The target is the bacterial ribonuclease VapC.

Target sequence: MTVVVDASVVVAALVDAGSAGTWAEDLLQSEPLAAPHLMPVEAANIVRRAAIAGDISTDVAALAHMDLVTLPVELFPYEPFAPRVWELHRNLTAYEAWYVSLAEALGASLATLDGRLRRSSGPRCRFLAPANRPSRRPKAQ

Starting minibinder sequence: GIDPKVIEAFDLQILAFENLRTGIYTYQQMIDIHDRLAQLYGELAEEFPGDADYYNRRKRVNERKANFWRRAAQ

The predicted pose of the binder on its target:
């Protein structure tokens, strides 16, 4: 079952040694992946910032960037999703809405580490997150 | 300079990626690539203790991939 992955999940899989990284790594290896064309650019910038801040070494950053570039993910252009992105613009940034619109169009879950996005009103897709388990959630208002 | 083991890991990752994209490979070639990557990452973890968590995780990923291809070859 295809999963749409955002940059936060991809970067966690590449460089996060903790539980979020383990979860993300397992997801990326077990499911077919899709993302907006923006995703690799966002992920590369996160890796770049981590290297500049000294959170990862330059060699690790270079290897993480190569892993990102070689990640088997189907990338999608913006234009087909622009109408749905604009329907969502009051609640979501255009970046977030692009990921959401793609997940909706594919009938796929959106994997994200962003709790605000998962709790937002407007999206009609399901979300995946670490420690994701069935629960009763409040009805959207 | 970039560590020679990092350069070799780059080349092997590209080879594995291109093999999968083209569909032109043997199971033994994929086993050998991932075994070598696991070995390289193990050596890098020992050489660079500050990056050991990253390198050891990459080692384990490649060990699992090599085992997948071994099972596929059976």
């Amino acid at each position: 079952m295809t999963v749409v992955v955002d940059a936060s999940v991809v970067v966690a899989a590449l460089v996060d040694a903790g539980s979020a990284g383990t979860w993300a790594e397992d997801l990326l290896q077990s499911e077919p992946l899709a993302a907006p064309h923006l995703m690799p650019v966002e992920a590369a910038n996160i890796v770049r910032r981590a290297a500049i801040a000294g959170d990862i070494s330059t060699d690790v950053a270079a290897l993480a960037h190569m892993d990102l570039v070689t990640l088997p993910v189907e990338l999608f252009p913006y234009e087909p999703f622009a109408p749905r992105v604009w329907e969502l613009h009051r609640n979501l940034t255009a970046y977030e809405a692009w990921y959401v619109s793609l997940a909706e169009a594919l009938g796929a879950s959106l994997a994200t580490l962003d709790g605000r996005l998962r709790r937002s009103s407007g999206p009609r897709c399901r979300f995946l997150a670490p420690a994701n388990r069935p629960s009763r959630r409040p009805k959207a208002q | 300079g970039i560590d020679p083991k990092v350069i070799e890991a780059f080349d092997l990752q590209i080879l594995a990626f291109e093999n999968l994209r083209t569909g032109i490979y043997t199971y033994q070639q994929m086993i050998d690539i991932h075994d070598r990557l696991a070995q390289l990452y193990g050596e890098l973890a020992e050489e660079f203790p500050g990056d050991a968590d990253y390198y050891n995780r990459r080692k384990r990923v490649n060990e699992r991939k090599a085992n997948f291809w071994r099972r596929a070859a059976q």

Every complex described here is a computer model, and every binding outcome is predicted from those models rather than measured.

Round 1. How would binding to the target shift if the binder took on Y54F?

Result: It is predicted to stay about the same. On binder helix 3, Tyr54 lies against target Leu14, Val15, Val60 and Leu63, while phenylalanine keeps only Val60 and Leu63. Binder Arg58 also trades its packing against target Asp67 for a hydrogen bond to the Leu14 backbone. The hydroxyl seems dispensable, but Tyr54 stays.

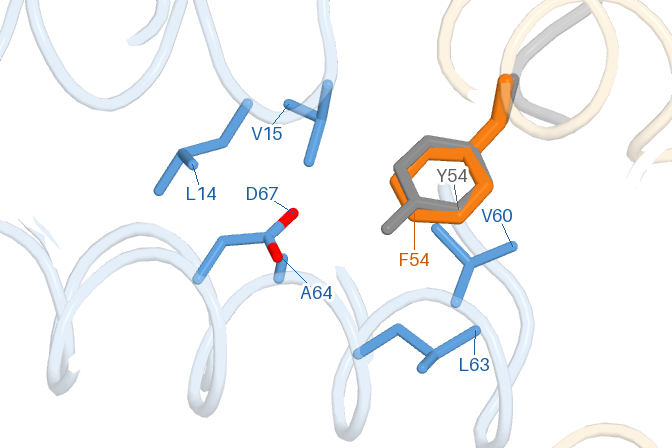
Y54F near target Leu14, Val15, Val60 and Leu63, with the old side chain gray, the new one orange and target residues blue. Here and below, any dashes link polar atoms that lie close in one sampled model; the discussion ignores those that don't recur across predictions.

Round 2. Does R57M tend to improve or spoil binding?

Result: It tends to improve predicted binding, and joins the working design. Arg57, on binder helix 3, hydrogen-bonds to the backbone of target Ala13, Asp16 and Gly21 and rests against Gly21 and Glu25. Methionine instead settles on target Val15 and Ala17, a nonpolar patch that probably suits its flexible, greasy side chain. Binder Arg58 takes over the bond to Ala13 and stops packing against target Asp67, while binder Asp53 leaves Ala17.

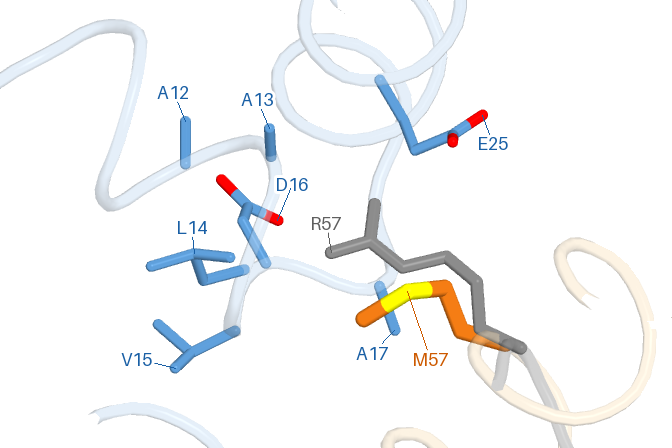
R57M beside target Ala13, Val15, Asp16, Ala17 and Glu25.

Round 3. Does the L15I variant retain, exceed or fall short of the working design's binding?

Result: It is expected to retain it. Neither side chain at this helix 1 position makes lasting contact with the target, which may be why swapping isomers matters little. Binder Leu15 stays.

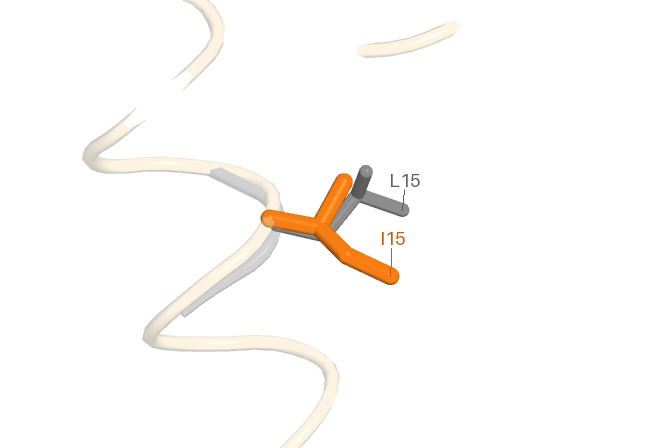
L15I, with no target residue close enough to be drawn.

Round 4. After V6L, does the binder bind more or less avidly?

Result: Less avidly, the prediction suggests. Val6, on binder helix 1, nestles against target Asp59 and Leu63. With leucine the binder cannot be placed reliably, so a poor fit for the longer side chain is only an inference. Val6 is kept.

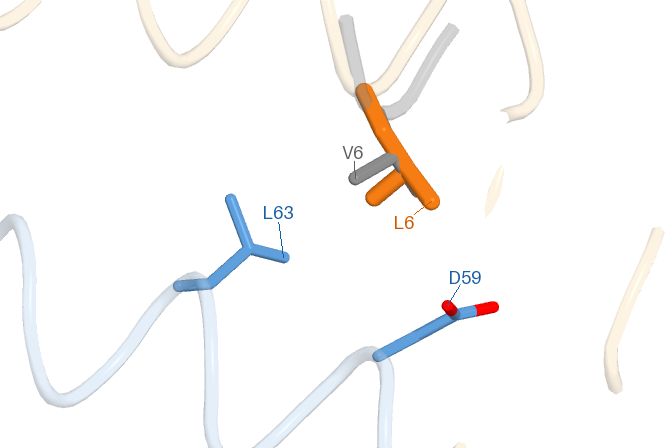
V6L beside target Asp59 and Leu63.

Round 5. Would D3V be considered an affinity-maturing mutation?

Result: No, predicted affinity stays flat. Asp3, in the binder's opening loop, has no stable target partner at this stage, and valine only grazes target Asp59. The mutation is set aside.

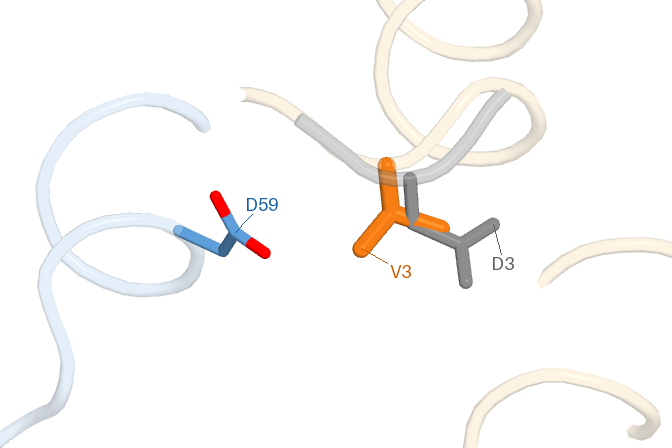
D3V near target Asp59.

Round 6. What would A9W do to target engagement?

Result: Far weaker engagement is predicted. Ala9, on binder helix 1, just brushes target Leu63, and the tryptophan variant yields no trustworthy complex. A bulky indole probably has no room where this helix approaches the target. Ala9 remains.

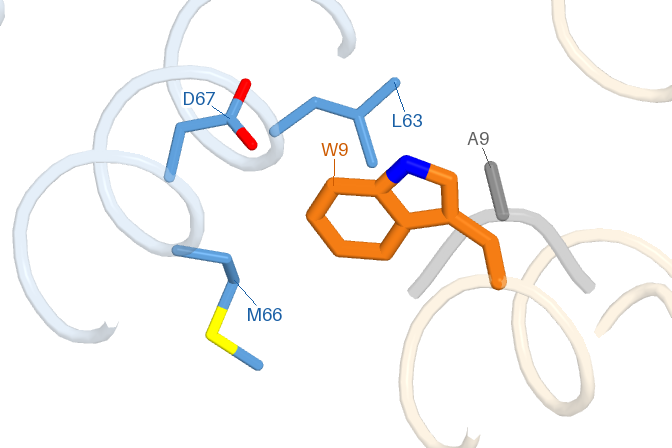
A9W beside target Leu63, Met66 and Asp67.

Round 7. How would binding shift if the binder took on K65Y?

Result: It would be expected to weaken. Lys65, on binder helix 3, leans on target Gln29, whereas tyrosine leaves the binder's placement uncertain. A flexible, charged chain may suit this polar spot better than a rigid ring, and Lys65 is kept.

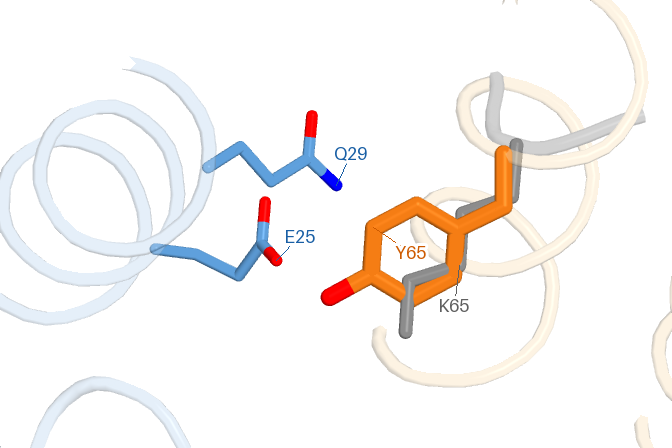
K65Y near target Glu25 and Gln29.

Round 8. Could you say whether F17N tends to improve or spoil binding?

Result: It tends to spoil modelled binding. Phe17, on binder helix 1, covers target Thr70. No dependable arrangement emerges with asparagine, which is presumably too small and polar to replace the ring's packing. Phe17 stays.

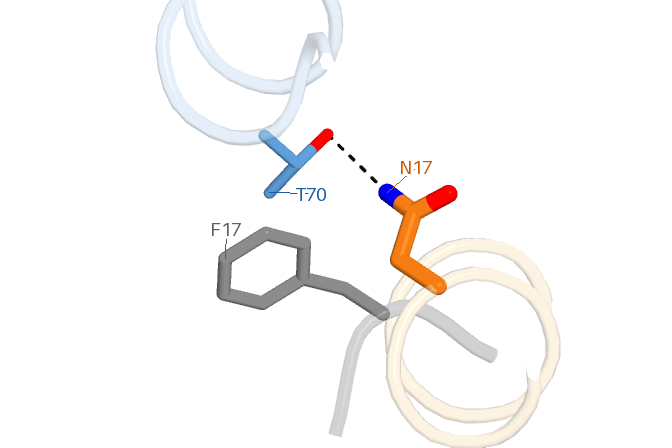
F17N beside target Thr70.

Round 9. Does the Q13I variant retain, exceed or fall short of the working design's binding?

Result: It is predicted to exceed it by a wide margin, and becomes the working design. Gln13, on binder helix 1, touches target Met66 and hydrogen-bonds to Asp67. Isoleucine gives up that bond, keeps Met66 and adds target Thr70. Burying a branched hydrocarbon here appears to be worth much more than a hydrogen bond that water could also supply.

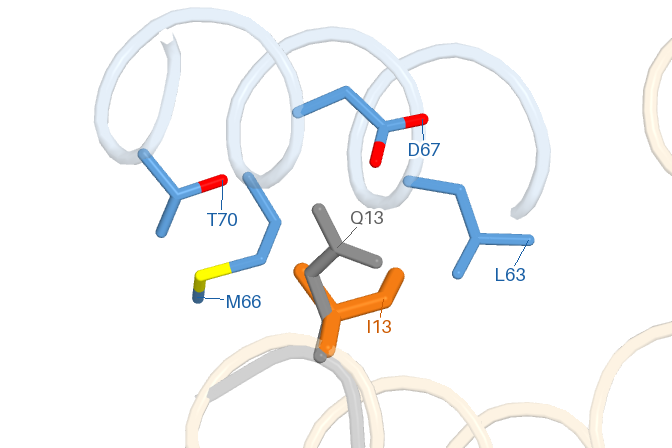
Q13I among target Leu63, Met66, Asp67 and Thr70.

Round 10. After R58L, does the binder hold the target more or less avidly?

Result: Far less avidly, by prediction. Arg58, on binder helix 3, forms a salt bridge with target Asp67 and a hydrogen bond to the Ala13 backbone. Leucine can make neither and merely skims target Leu14, Leu63 and Asp67. New packing of binder Tyr41 on Leu63 apparently cannot compensate, and Arg58 remains.

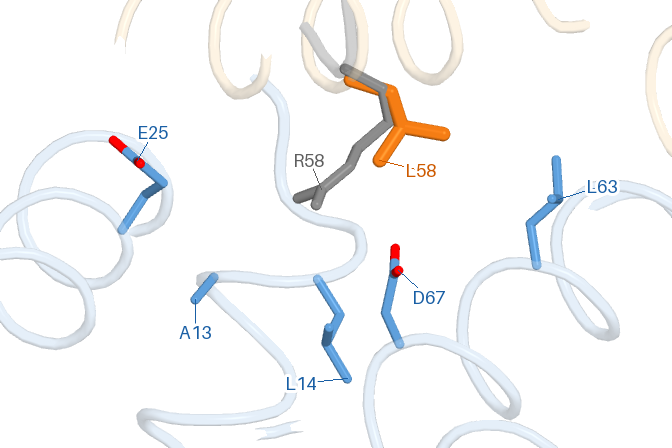
R58L among target Ala13, Leu14, Glu25, Leu63 and Asp67.

Round 11. Would F10L count as an affinity-maturing mutation?

Result: Yes, computed affinity improves, and the mutation is carried forward. Phe10, on binder helix 1, contacts target Ala62, Leu63 and Met66, and leucine keeps all but Ala62. Meanwhile, binder Asp3 gains a backbone hydrogen bond to target Asp59, and binder Tyr41 meets Leu63. The smaller side chain may let the binder seat more snugly.

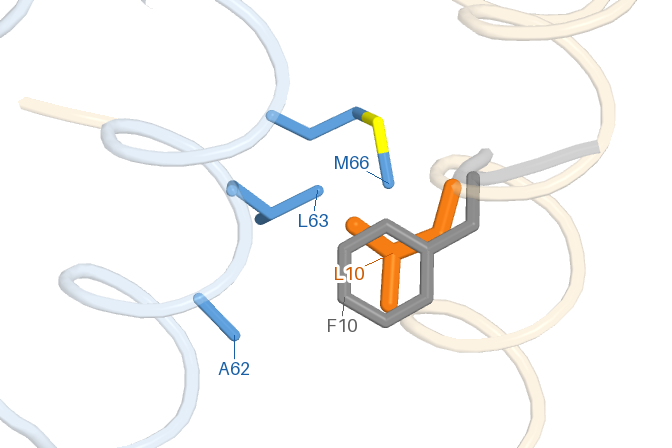
F10L beside target Ala62, Leu63 and Met66.

Round 12. What consequence would Y54R have for target engagement?

Result: Weaker engagement is expected. Binder Tyr54 now rests on target Val15, Val60 and Leu63. Arginine instead hydrogen-bonds to the backbone of target Val15 and Asp55 and lies against Val15 and Ile56. Nearby, binder Met57 loses target Ala17, binder Tyr55 gains Val60, and binder Arg58 reaches Leu63 while moving its hydrogen bond from target Ala13 to Leu14. An aromatic ring seems to suit this nonpolar patch better than a charge, so Tyr54 stays.

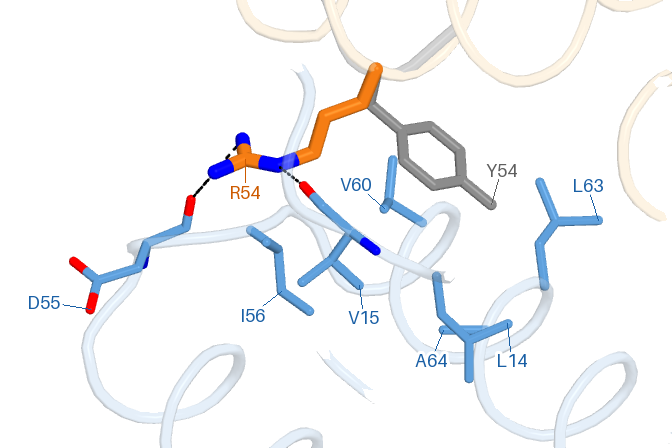
Y54R among target Val15, Asp55, Ile56, Val60 and Leu63.

Round 13. How would binding shift with V61Y?

Result: No real shift is predicted. Val61, on binder helix 3, sits against target Glu25. Tyrosine extends that contact to Gln29, but binder Arg58 loses its bond to the target Ala13 backbone. Gain and loss may cancel, and Val61 is kept.

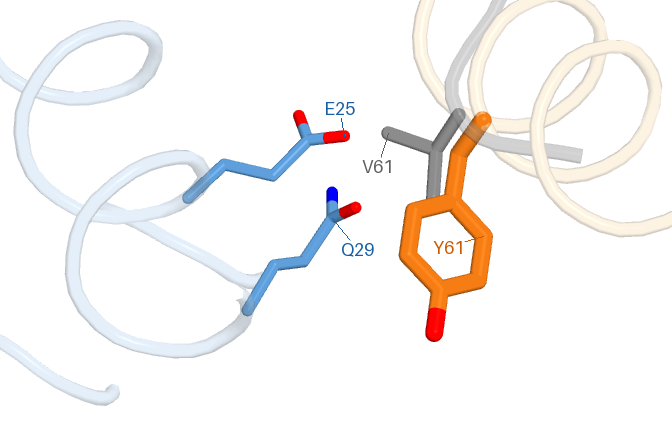
V61Y beside target Glu25 and Gln29.

Round 14. Does V6A tend to improve or spoil binding?

Result: In the model, it seems to do neither. Alanine keeps valine's contact with target Asp59 but loses Leu63, while binder Ile2 comes to rest on Asp59, perhaps making up the difference. Val6 stays, at a position that appears to tolerate shrinking better than growing.

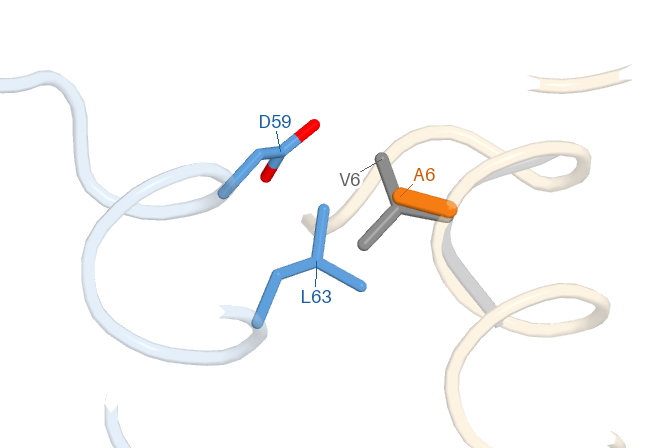
V6A beside target Asp59 and Leu63.

Round 15. Does the R64D variant retain, exceed or fall short of the working design's binding?

Result: It is computed to retain it. Arg64, on binder helix 3, now forms a salt bridge with target Asp26, whereas aspartate finds no lasting partner. The contacts do not explain why reversing the charge costs so little. Arg64 remains.

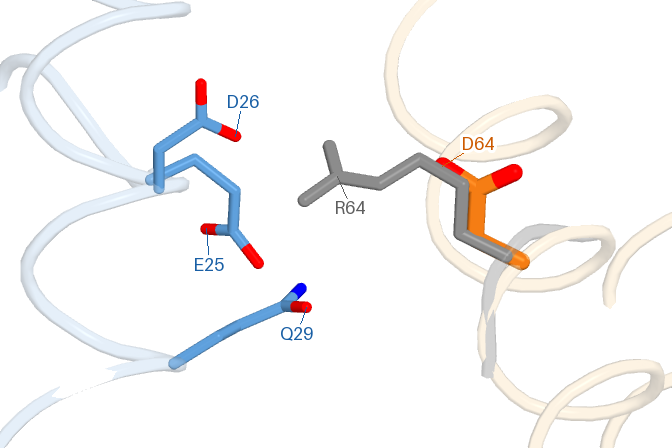
R64D near target Glu25, Asp26 and Gln29.

Round 16. Would D3Y be considered affinity-maturing?

Result: No, predicted affinity stays level. Either residue at binder position 3 hydrogen-bonds to target Asp59 through its own backbone, so the side chain probably matters little. Asp3 is kept.

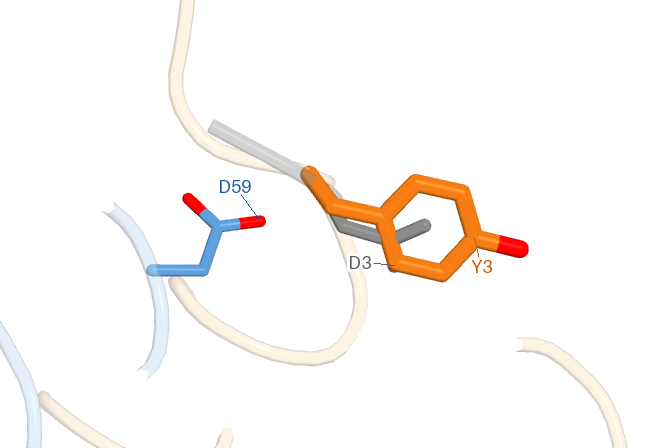
D3Y near target Asp59.

The best design overall carries R57M, Q13I and F10L, and is predicted to bind far better than the start, with a confidently modelled interface.

Final sequence: GIDPKVIEALDLIILAFENLRTGIYTYQQMIDIHDRLAQLYGELAEEFPGDADYYNMRKRVNERKANFWRRAAQ

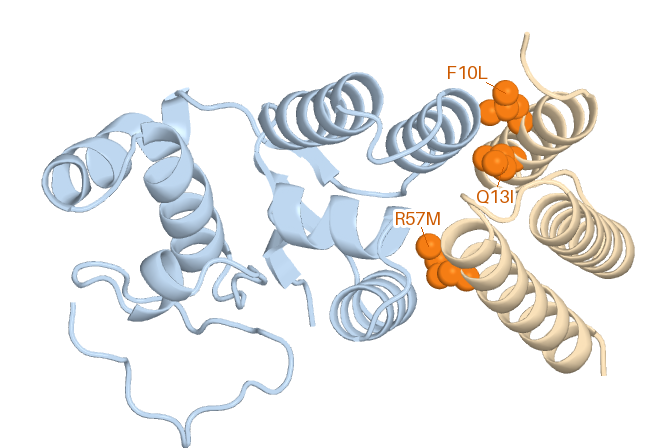
The final complex, with the target pale blue, the binder pale orange and side chains that differ from the start as orange spheres.

What does this target want from a binder?

The predictions favor nonpolar packing from binder helix 1 onto target Leu63, Met66 and Thr70: leucine at position 10, isoleucine at 13 and phenylalanine at 17, with valine or alanine at 6 and a small residue at 9. On binder helix 3, they favor an aromatic ring at 54 against target Val60 and Leu63, methionine at 57 against target Val15 and Ala17, and arginine at 58, which in the final model bonds to target Glu25, Asp67 and the Ala13 backbone.

Binder positions 3, 15, 61 and 64 tolerate the mutations tried, without benefit. The predictions argue against added bulk at 6 or 9, a small polar residue at 17, arginine at 54, tyrosine in place of Lys65, and trading Arg58's polar contacts for a hydrocarbon side chain.